User: How can a binder grip a surface where acidic side chains lie among hydrophobic patches, covering the greasy parts without stranding a charge? My target is a DUF2442 domain-containing protein from Bifidobacterium, possibly one domain of it, and the binder is a 93-residue minibinder.

Target sequence: MCDGVVLVTDAVPLDGHRVAIRFSDGYSGVLDMAKYFGYPAFAGLNDPAVFATARAGLGTVLWGDGDIDVAPDTAREEAVPLGA

Starting binder: SRRRAEELRRRMEALSRRIEAEEEFSEESLKELYVLLLAIQSEANPQGMGSGLMKDFGKILEAPPPEALELMRALAQKAIGKAEEVIAAIDAQ

Computed backbone of the complex, before any changes:
Amino acid sequence: MCDGVVLVTDAVPLDGHRVAIRFSDGYSGVLDMAKYFGYPAFAGLNDPAVFATARAGLGTVLWGDGDIDVAPDTAREEAVPLGA
Amino acid sequence: SRRRAEELRRRMEALSRRIEAEEEFSEESLKELYVLLLAIQSEANPQGMGSGLMKDFGKILEAPPPEALELMRALAQKAIGKAEEVIAAIDAQ
């Protein structure tokens, strides 16, 4: 198990290419994926059907069949907090 | 950072050699693999890269132990390659 690392426990796609994320320590935030759409690895997110598949998996944020992924550390650092 | 990505590459190479030498599935090696995969993914994302590794890790969790060991070996090699790609992306800046 990945001790000492905060993991993604829930992820839900929102409007505006955003993802609501919950972490293992109870933290919640919103991750805006817009900056990633220009990179080839994330270009598939431009398809709304693919974006809608956003979910938590293996402690990360996954889309599609798991080909597109974002690390919990990246998600934690870049997400805007909810309920401060 | 480049230094962190190099450290992760070296640690993944060492883990890969250990997994290659093991005759049986090892939960300890699996845990270390997971941690290093997450770390490599964390270094890749700022470069505009996904890891592409989590789907493969999921397959290991579903496989019987002999297959799981082979999948771990393959994934460790793939992860070394990803770490090298991250280093190259940083060097190209």
């Amino acid at each position: 198990m990945c001790d000492g690392v905060v993991l993604v426990t829930d992820a839900v796609p929102l409007d505006g290419h955003r993802v609501a994320i919950r972490f293992s320590d109870g933290y919640s935030g919103v991750l805006d994926m817009a900056k990633y759409f220009g990179y080839p690895a994330f270009a598939g997110l431009n398809d709304p059907a693919v974006f809608a598949t956003a979910r938590a998996g293996l402690g990360t944020v996954l889309w599609g069949d798991g080909d597109i992924d974002v690390a919990p550390d990246t998600a934690r650092e870049e997400a805007v907090p909810l309920g401060a | 950072s480049r230094r962190r990505a190099e450290e992760l590459r070296r640690r993944m190479e060492a883990l890969s050699r250990r997994i290659e030498a093991e005759e049986e599935f090892s939960e300890e090696s699996l845990k270390e693999l997971y941690v290093l995969l997450l770390a490599i993914q964390s270094e890749a994302n700022p470069q505009g890269m996904g890891s592409g590794l989590m789907k493969d890790f999921g397959k290991i969790l579903e496989a019987p132990p002999p297959e799981a060991l082979e999948l771990m070996r393959a994934l460790a090699q793939k992860a070394i390659g990803k770490a090298e790609e991250v280093i190259a992306a940083i060097d190209a800046q």

Advisor: Everything said here about structures and binding comes from computational prediction, with nothing measured. Initially, Y34 and L38 in the binder's second helix rest against target L58 and P72, respectively. Binder Q41, S51 and G52 hydrogen-bond to target D69. In the third helix, M54 covers target L58, T60 and D69, while K55 forms salt bridges with target D65 and D67.

User: Does M54W render the binder less effective at binding the target?

Advisor: Yes, it is predicted to be far less effective. Methionine fits against target L58, T60 and D69, whereas tryptophan yields no reliable binding arrangement. A rigid ring probably cannot follow this surface as a flexible chain does.

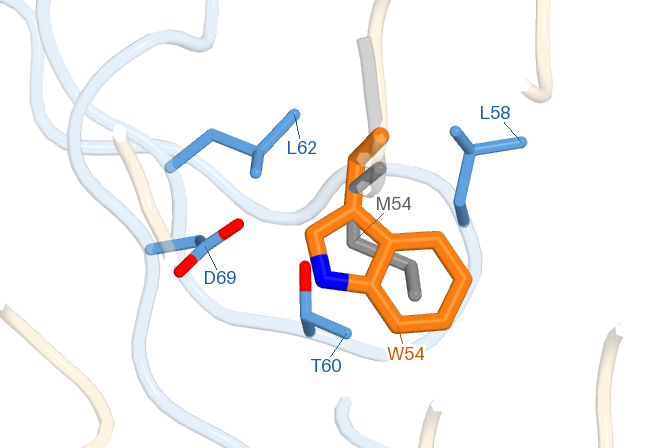
M54W is overlaid on the earlier pose, with the old side chain gray, the new one orange, and target L58, T60, L62 and D69 blue. Here and below, any dashes link polar atoms that lie close in one sampled model; the discussion ignores those that don't recur across predictions.

User: How does G48P alter the way the binder recognises the target?

Advisor: Predicted recognition worsens sharply. This loop glycine only grazes target Y39, A41 and F42, and with proline the complex cannot be placed confidently. The loop may need glycine's small size or backbone freedom.

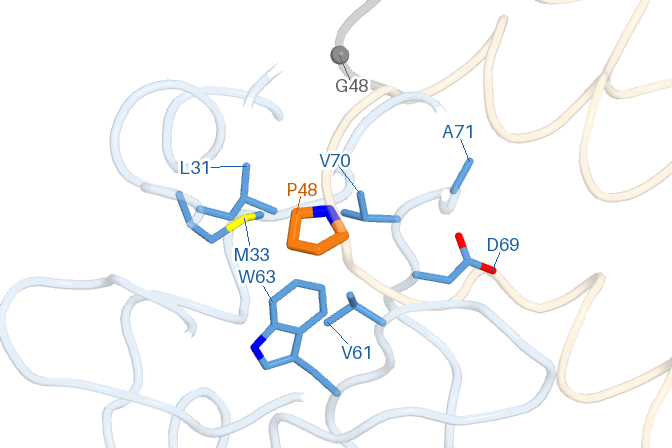
G48P is overlaid on the earlier pose, with target residues including W63, D69 and V70.

User: Does the L38Y variant lose affinity for the target?

Advisor: Yes, much of its predicted affinity is lost. Leucine in the second helix meets target P72, a natural nonpolar pairing, while tyrosine leaves the binding mode uncertain. A longer side chain with a polar tip seems to fit poorly.

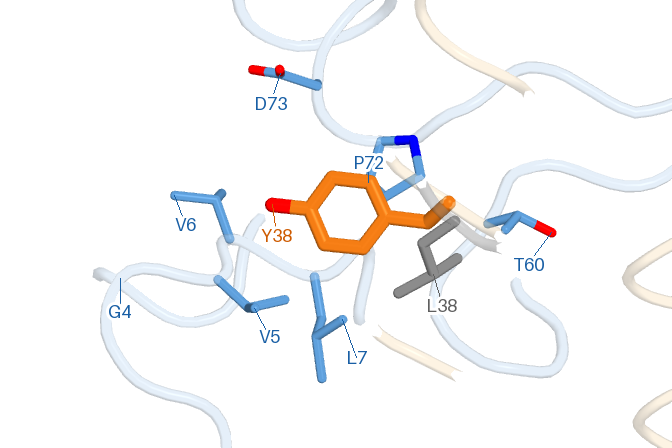
L38Y is shown with target residues including L7, P72 and D73.

User: Does S42E make the binder less effective?

Advisor: Yes, it is less effective in the prediction. Serine in the second helix lightly brushes target A71, D73 and T74. Glutamate adds hydrogen bonds to T74 but brings its negative charge near target D73 and E77, and repulsion probably outweighs the gain.

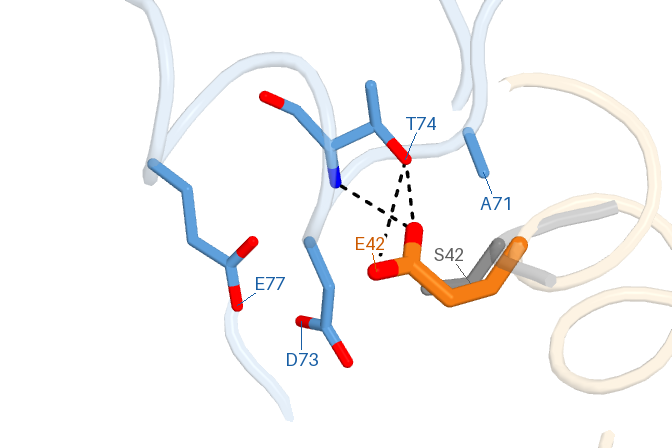
S42E is shown with target A71, D73, T74 and E77.

User: How does S29T alter recognition?

Advisor: Predicted recognition improves, and this design becomes the running best. Neither side chain at this second-helix position touches the target steadily, and binder N45 loses a hydrogen bond to target T74. The contacts do not explain the gain.

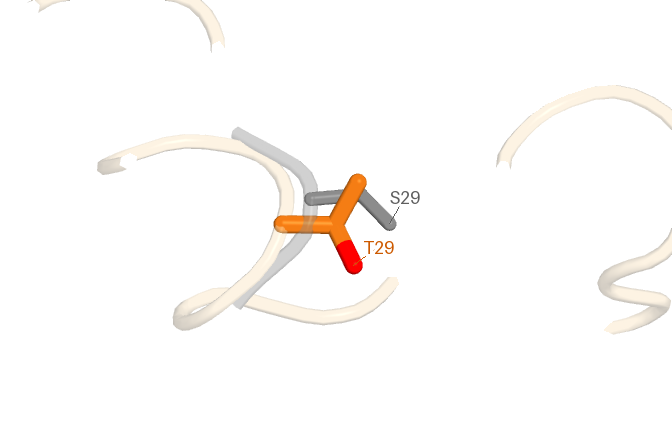
S29T is shown with no target residue close enough to draw.

User: With S29T carried forward, does the G50P variant lose affinity?

Advisor: No, it gains predicted affinity and becomes the running best. The loop glycine hardly reaches the target, whereas proline nestles against target A41, F42 and I68. Binder Q41 adds contacts with target T60 and V70, and binder S42 trades a backbone hydrogen bond to target T74 for a bond to D73. Proline's nonpolar ring plausibly covers the hydrophobic patch while steadying the loop.

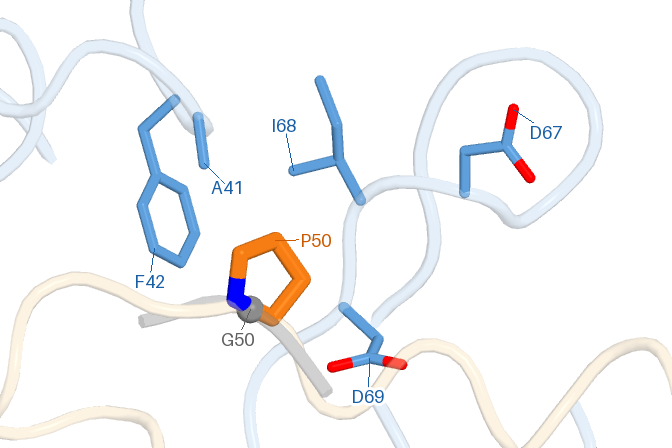
G50P is shown with target A41, F42, D67, I68 and D69.

User: Does A74P render the binder less effective?

Advisor: Yes, modelled binding is far poorer. Binder A74, in the fourth helix, has no lasting target contact, yet the mutation leaves no dependable complex. Proline lacks the backbone hydrogen a helix needs, so it may disrupt the binder's fold.

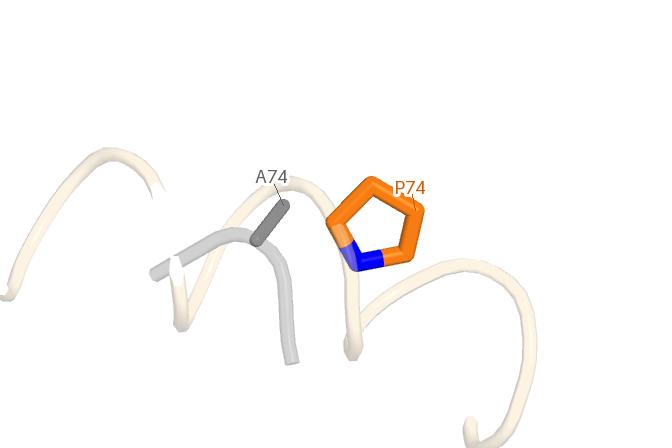
A74P is overlaid on the earlier pose, with no target residue near enough to draw.

User: How does S51N change recognition?

Advisor: Predicted recognition is essentially unchanged, and the running best keeps serine. This loop residue hydrogen-bonds to target D69 through both backbone and side chain. Asparagine retains only the backbone bond, suggesting the other is dispensable. Meanwhile, binder P50 gains contact with target D69, and binder K55 loses its packing against target D65.

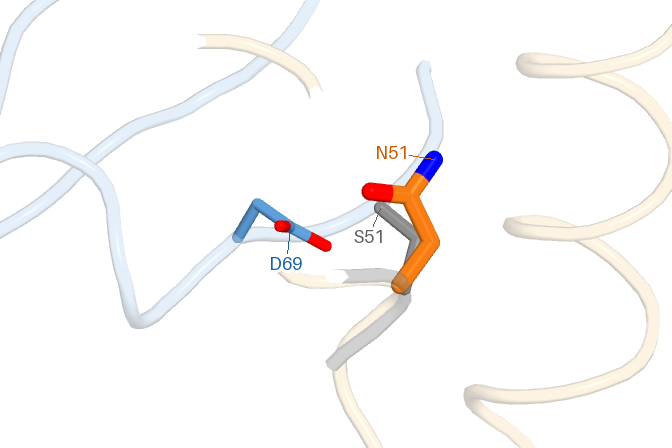
S51N is shown with target D69.

User: Does the M54H variant lose affinity?

Advisor: Yes, the predicted loss is large. Histidine keeps methionine's contacts with target L58, T60 and L62 but lets go of D69. Binder Q41 also loses contact with target T60 and V70, and binder N45 loses its bond to the target D69 backbone. A rigid, polar ring here appears to unsettle its neighbours.

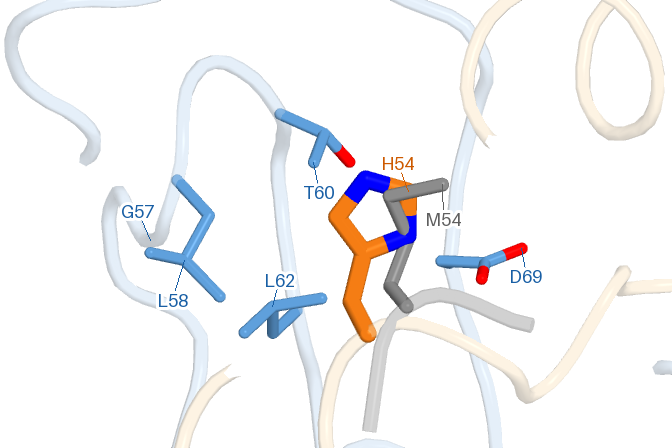
M54H is shown with target G57, L58, T60, L62 and D69.

User: Does G48W make binding less effective?

Advisor: Yes, binding is predicted to weaken. Where the loop glycine makes only glancing contact, tryptophan lies against target K35, Y36 and Y39 and hydrogen-bonds to Y39. As with proline here, giving up glycine may strain the loop, at a cost the added contacts do not repay.

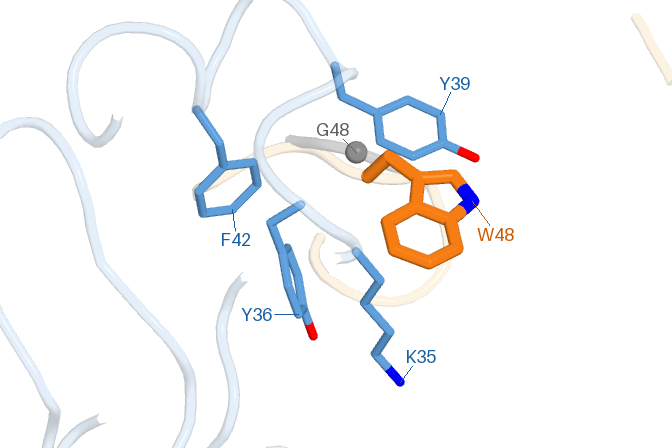
G48W is shown with target K35, Y36, Y39 and F42.

User: How does P46R alter recognition?

Advisor: Modelled recognition improves, so P46R joins S29T and G50P in the running best. Proline, at the end of the second helix, scarcely meets target Y39. Arginine forms a salt bridge with target E77, although binder Q41 loses contact with target V70. Complementing the acidic surface is the likely benefit.

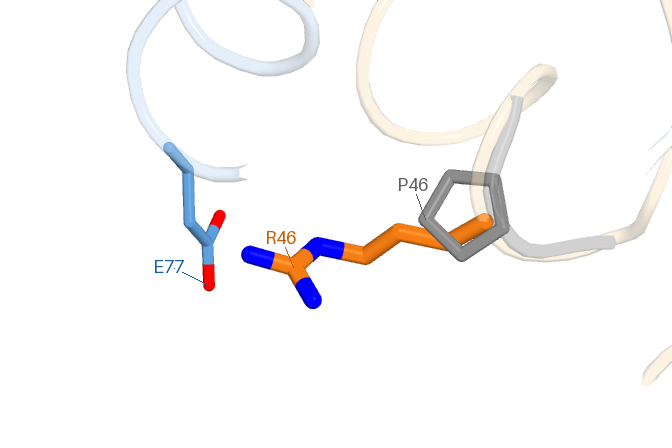
P46R is shown with target E77.

User: Does the S51H variant lose affinity?

Advisor: Yes, predicted affinity falls. Histidine preserves both hydrogen bonds to target D69, and binder Q41, P50 and G52 gain contacts with target V70 or D69. However, binder K55 no longer lies against target D65 and G66. The larger side chain may shift the start of the third helix, though that is uncertain, since S51N loosens K55 in part without a penalty.

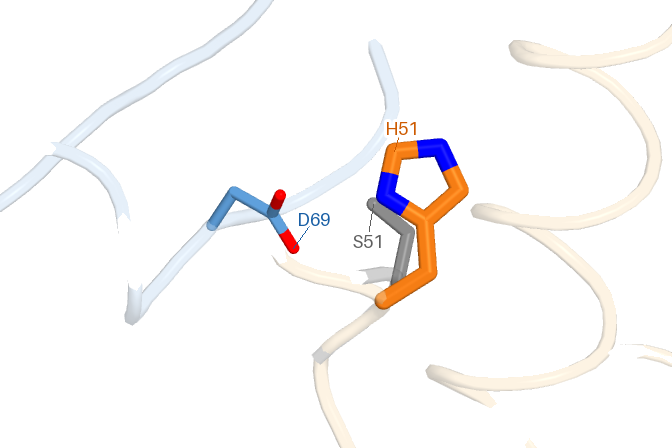
S51H is shown with target D69.

User: Does L38R render the binder less effective?

Advisor: Yes, it is expected to be far less effective. Arginine keeps leucine's contact with target P72, reaches L7, hydrogen-bonds to the V6 backbone and forms a salt bridge with D73. Binder V35, however, loses target C2. As with tyrosine, a long, polar-tipped side chain may crowd this spot, and partly burying a charge could add to the cost.

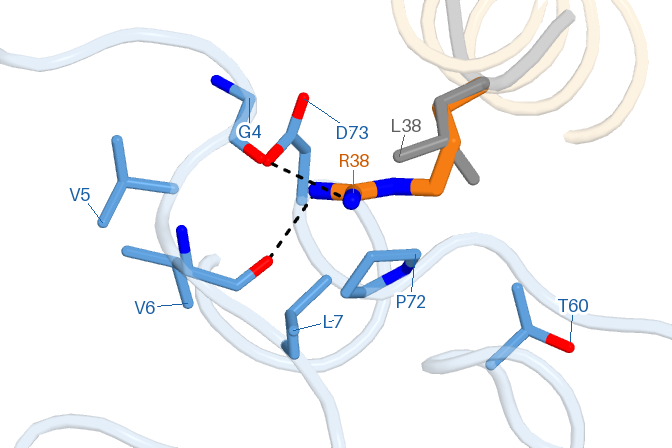
L38R is shown with target residues including V6, L7, P72 and D73.

User: How does P50N affect recognition?

Advisor: Predicted recognition worsens greatly. Asparagine still touches target A41, F42 and I68 and adds hydrogen bonds to the target backbone at A41, D67 and D69. Binder G52 gains a backbone bond to target D69, but binder Q41 loses its own bond there. The added polar contacts apparently cannot replace proline's rigid, nonpolar ring.

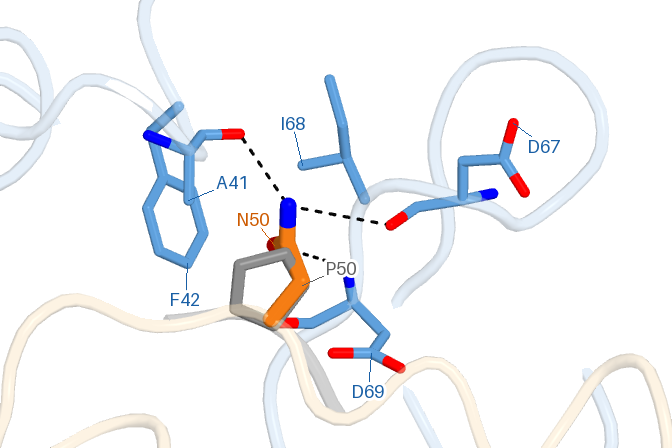
P50N is shown with target A41, F42, D67, I68 and D69.

User: Does the M54N variant lose affinity?

Advisor: Yes, computed affinity drops. Asparagine stays against target L58 and L62 but replaces methionine's packing at T60 and D69 with hydrogen bonds. Binder Q41 and K55 lose packing against target T60 and D65, respectively. Flexible, nonpolar coverage seems to matter more here than hydrogen bonding.

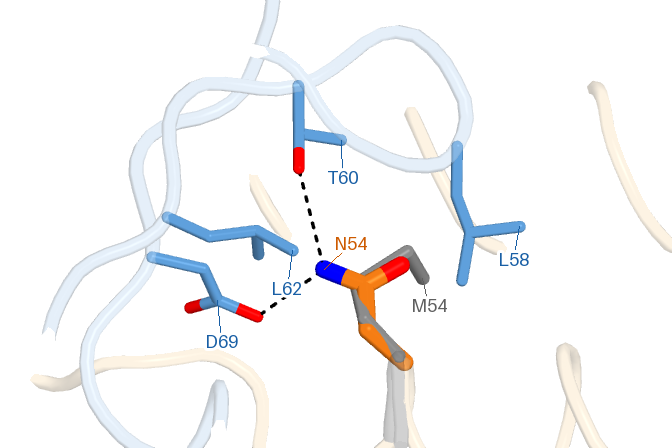
M54N is shown with target L58, T60, L62 and D69.

User: Does P50H make the binder less effective?

Advisor: Yes, predicted binding is much weaker. Histidine retains proline's contacts with target A41, F42 and I68, adds D67 and D69, and hydrogen-bonds to the A41 and D67 backbones. As with asparagine, the likely cost is a looser loop and a polar group over a hydrophobic patch.

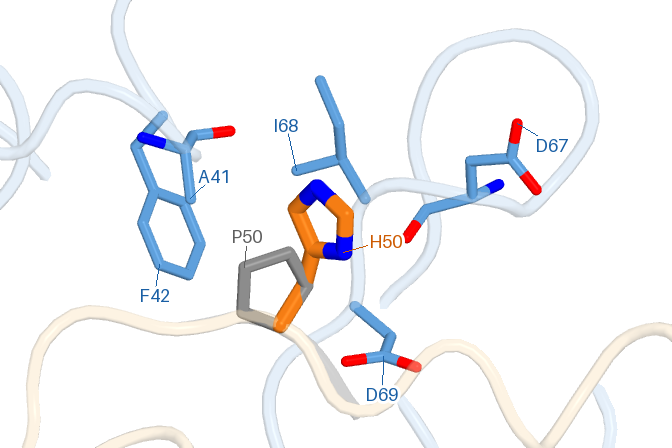
P50H is shown with target A41, F42, D67, I68 and D69.

User: Which design is best overall, and what does this target want from a binder?

Advisor: The best is S29T/G50P/P46R, which has a confidently modelled interface and is predicted to bind far better than the starting design.

Final binder: SRRRAEELRRRMEALSRRIEAEEEFSEETLKELYVLLLAIQSEANRQGMPSGLMKDFGKILEAPPPEALELMRALAQKAIGKAEEVIAAIDAQ

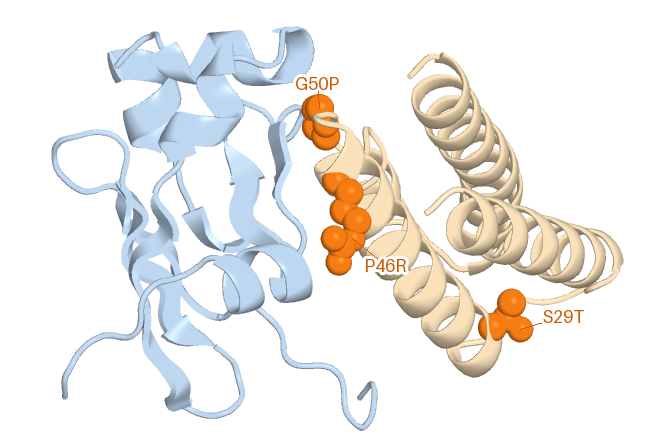
The final complex is shown with the target pale blue, the binder pale orange and the S29T/G50P/P46R side chains as orange spheres.

The predictions favor snug, nonpolar side chains at three binder positions: leucine at 38 against target P72, proline at 50 over target A41, F42 and I68, and flexible methionine at 54 across target L58, T60 and L62. Binder Y34 and F57 also cover target L58, though neither is varied.

They also favor polar partners for the target's acids. Binder Q41, N45 and S51 hydrogen-bond to target D69, binder S42 bonds to target D73, and binder R46 pairs with target E77, while binder K55 pairs with target D65 and D67. Binder position 51 accepts serine or asparagine but does worse with histidine, position 48 does best as glycine, and threonine helps at 29 for reasons that remain unclear.

The predictions argue against a negative charge at binder position 42, proline at 48 or 74, rings at 54, and polar replacements at 38, 50 or 54. At those three positions, preserving the nonpolar fit appears to be worth more than adding hydrogen bonds or a salt bridge.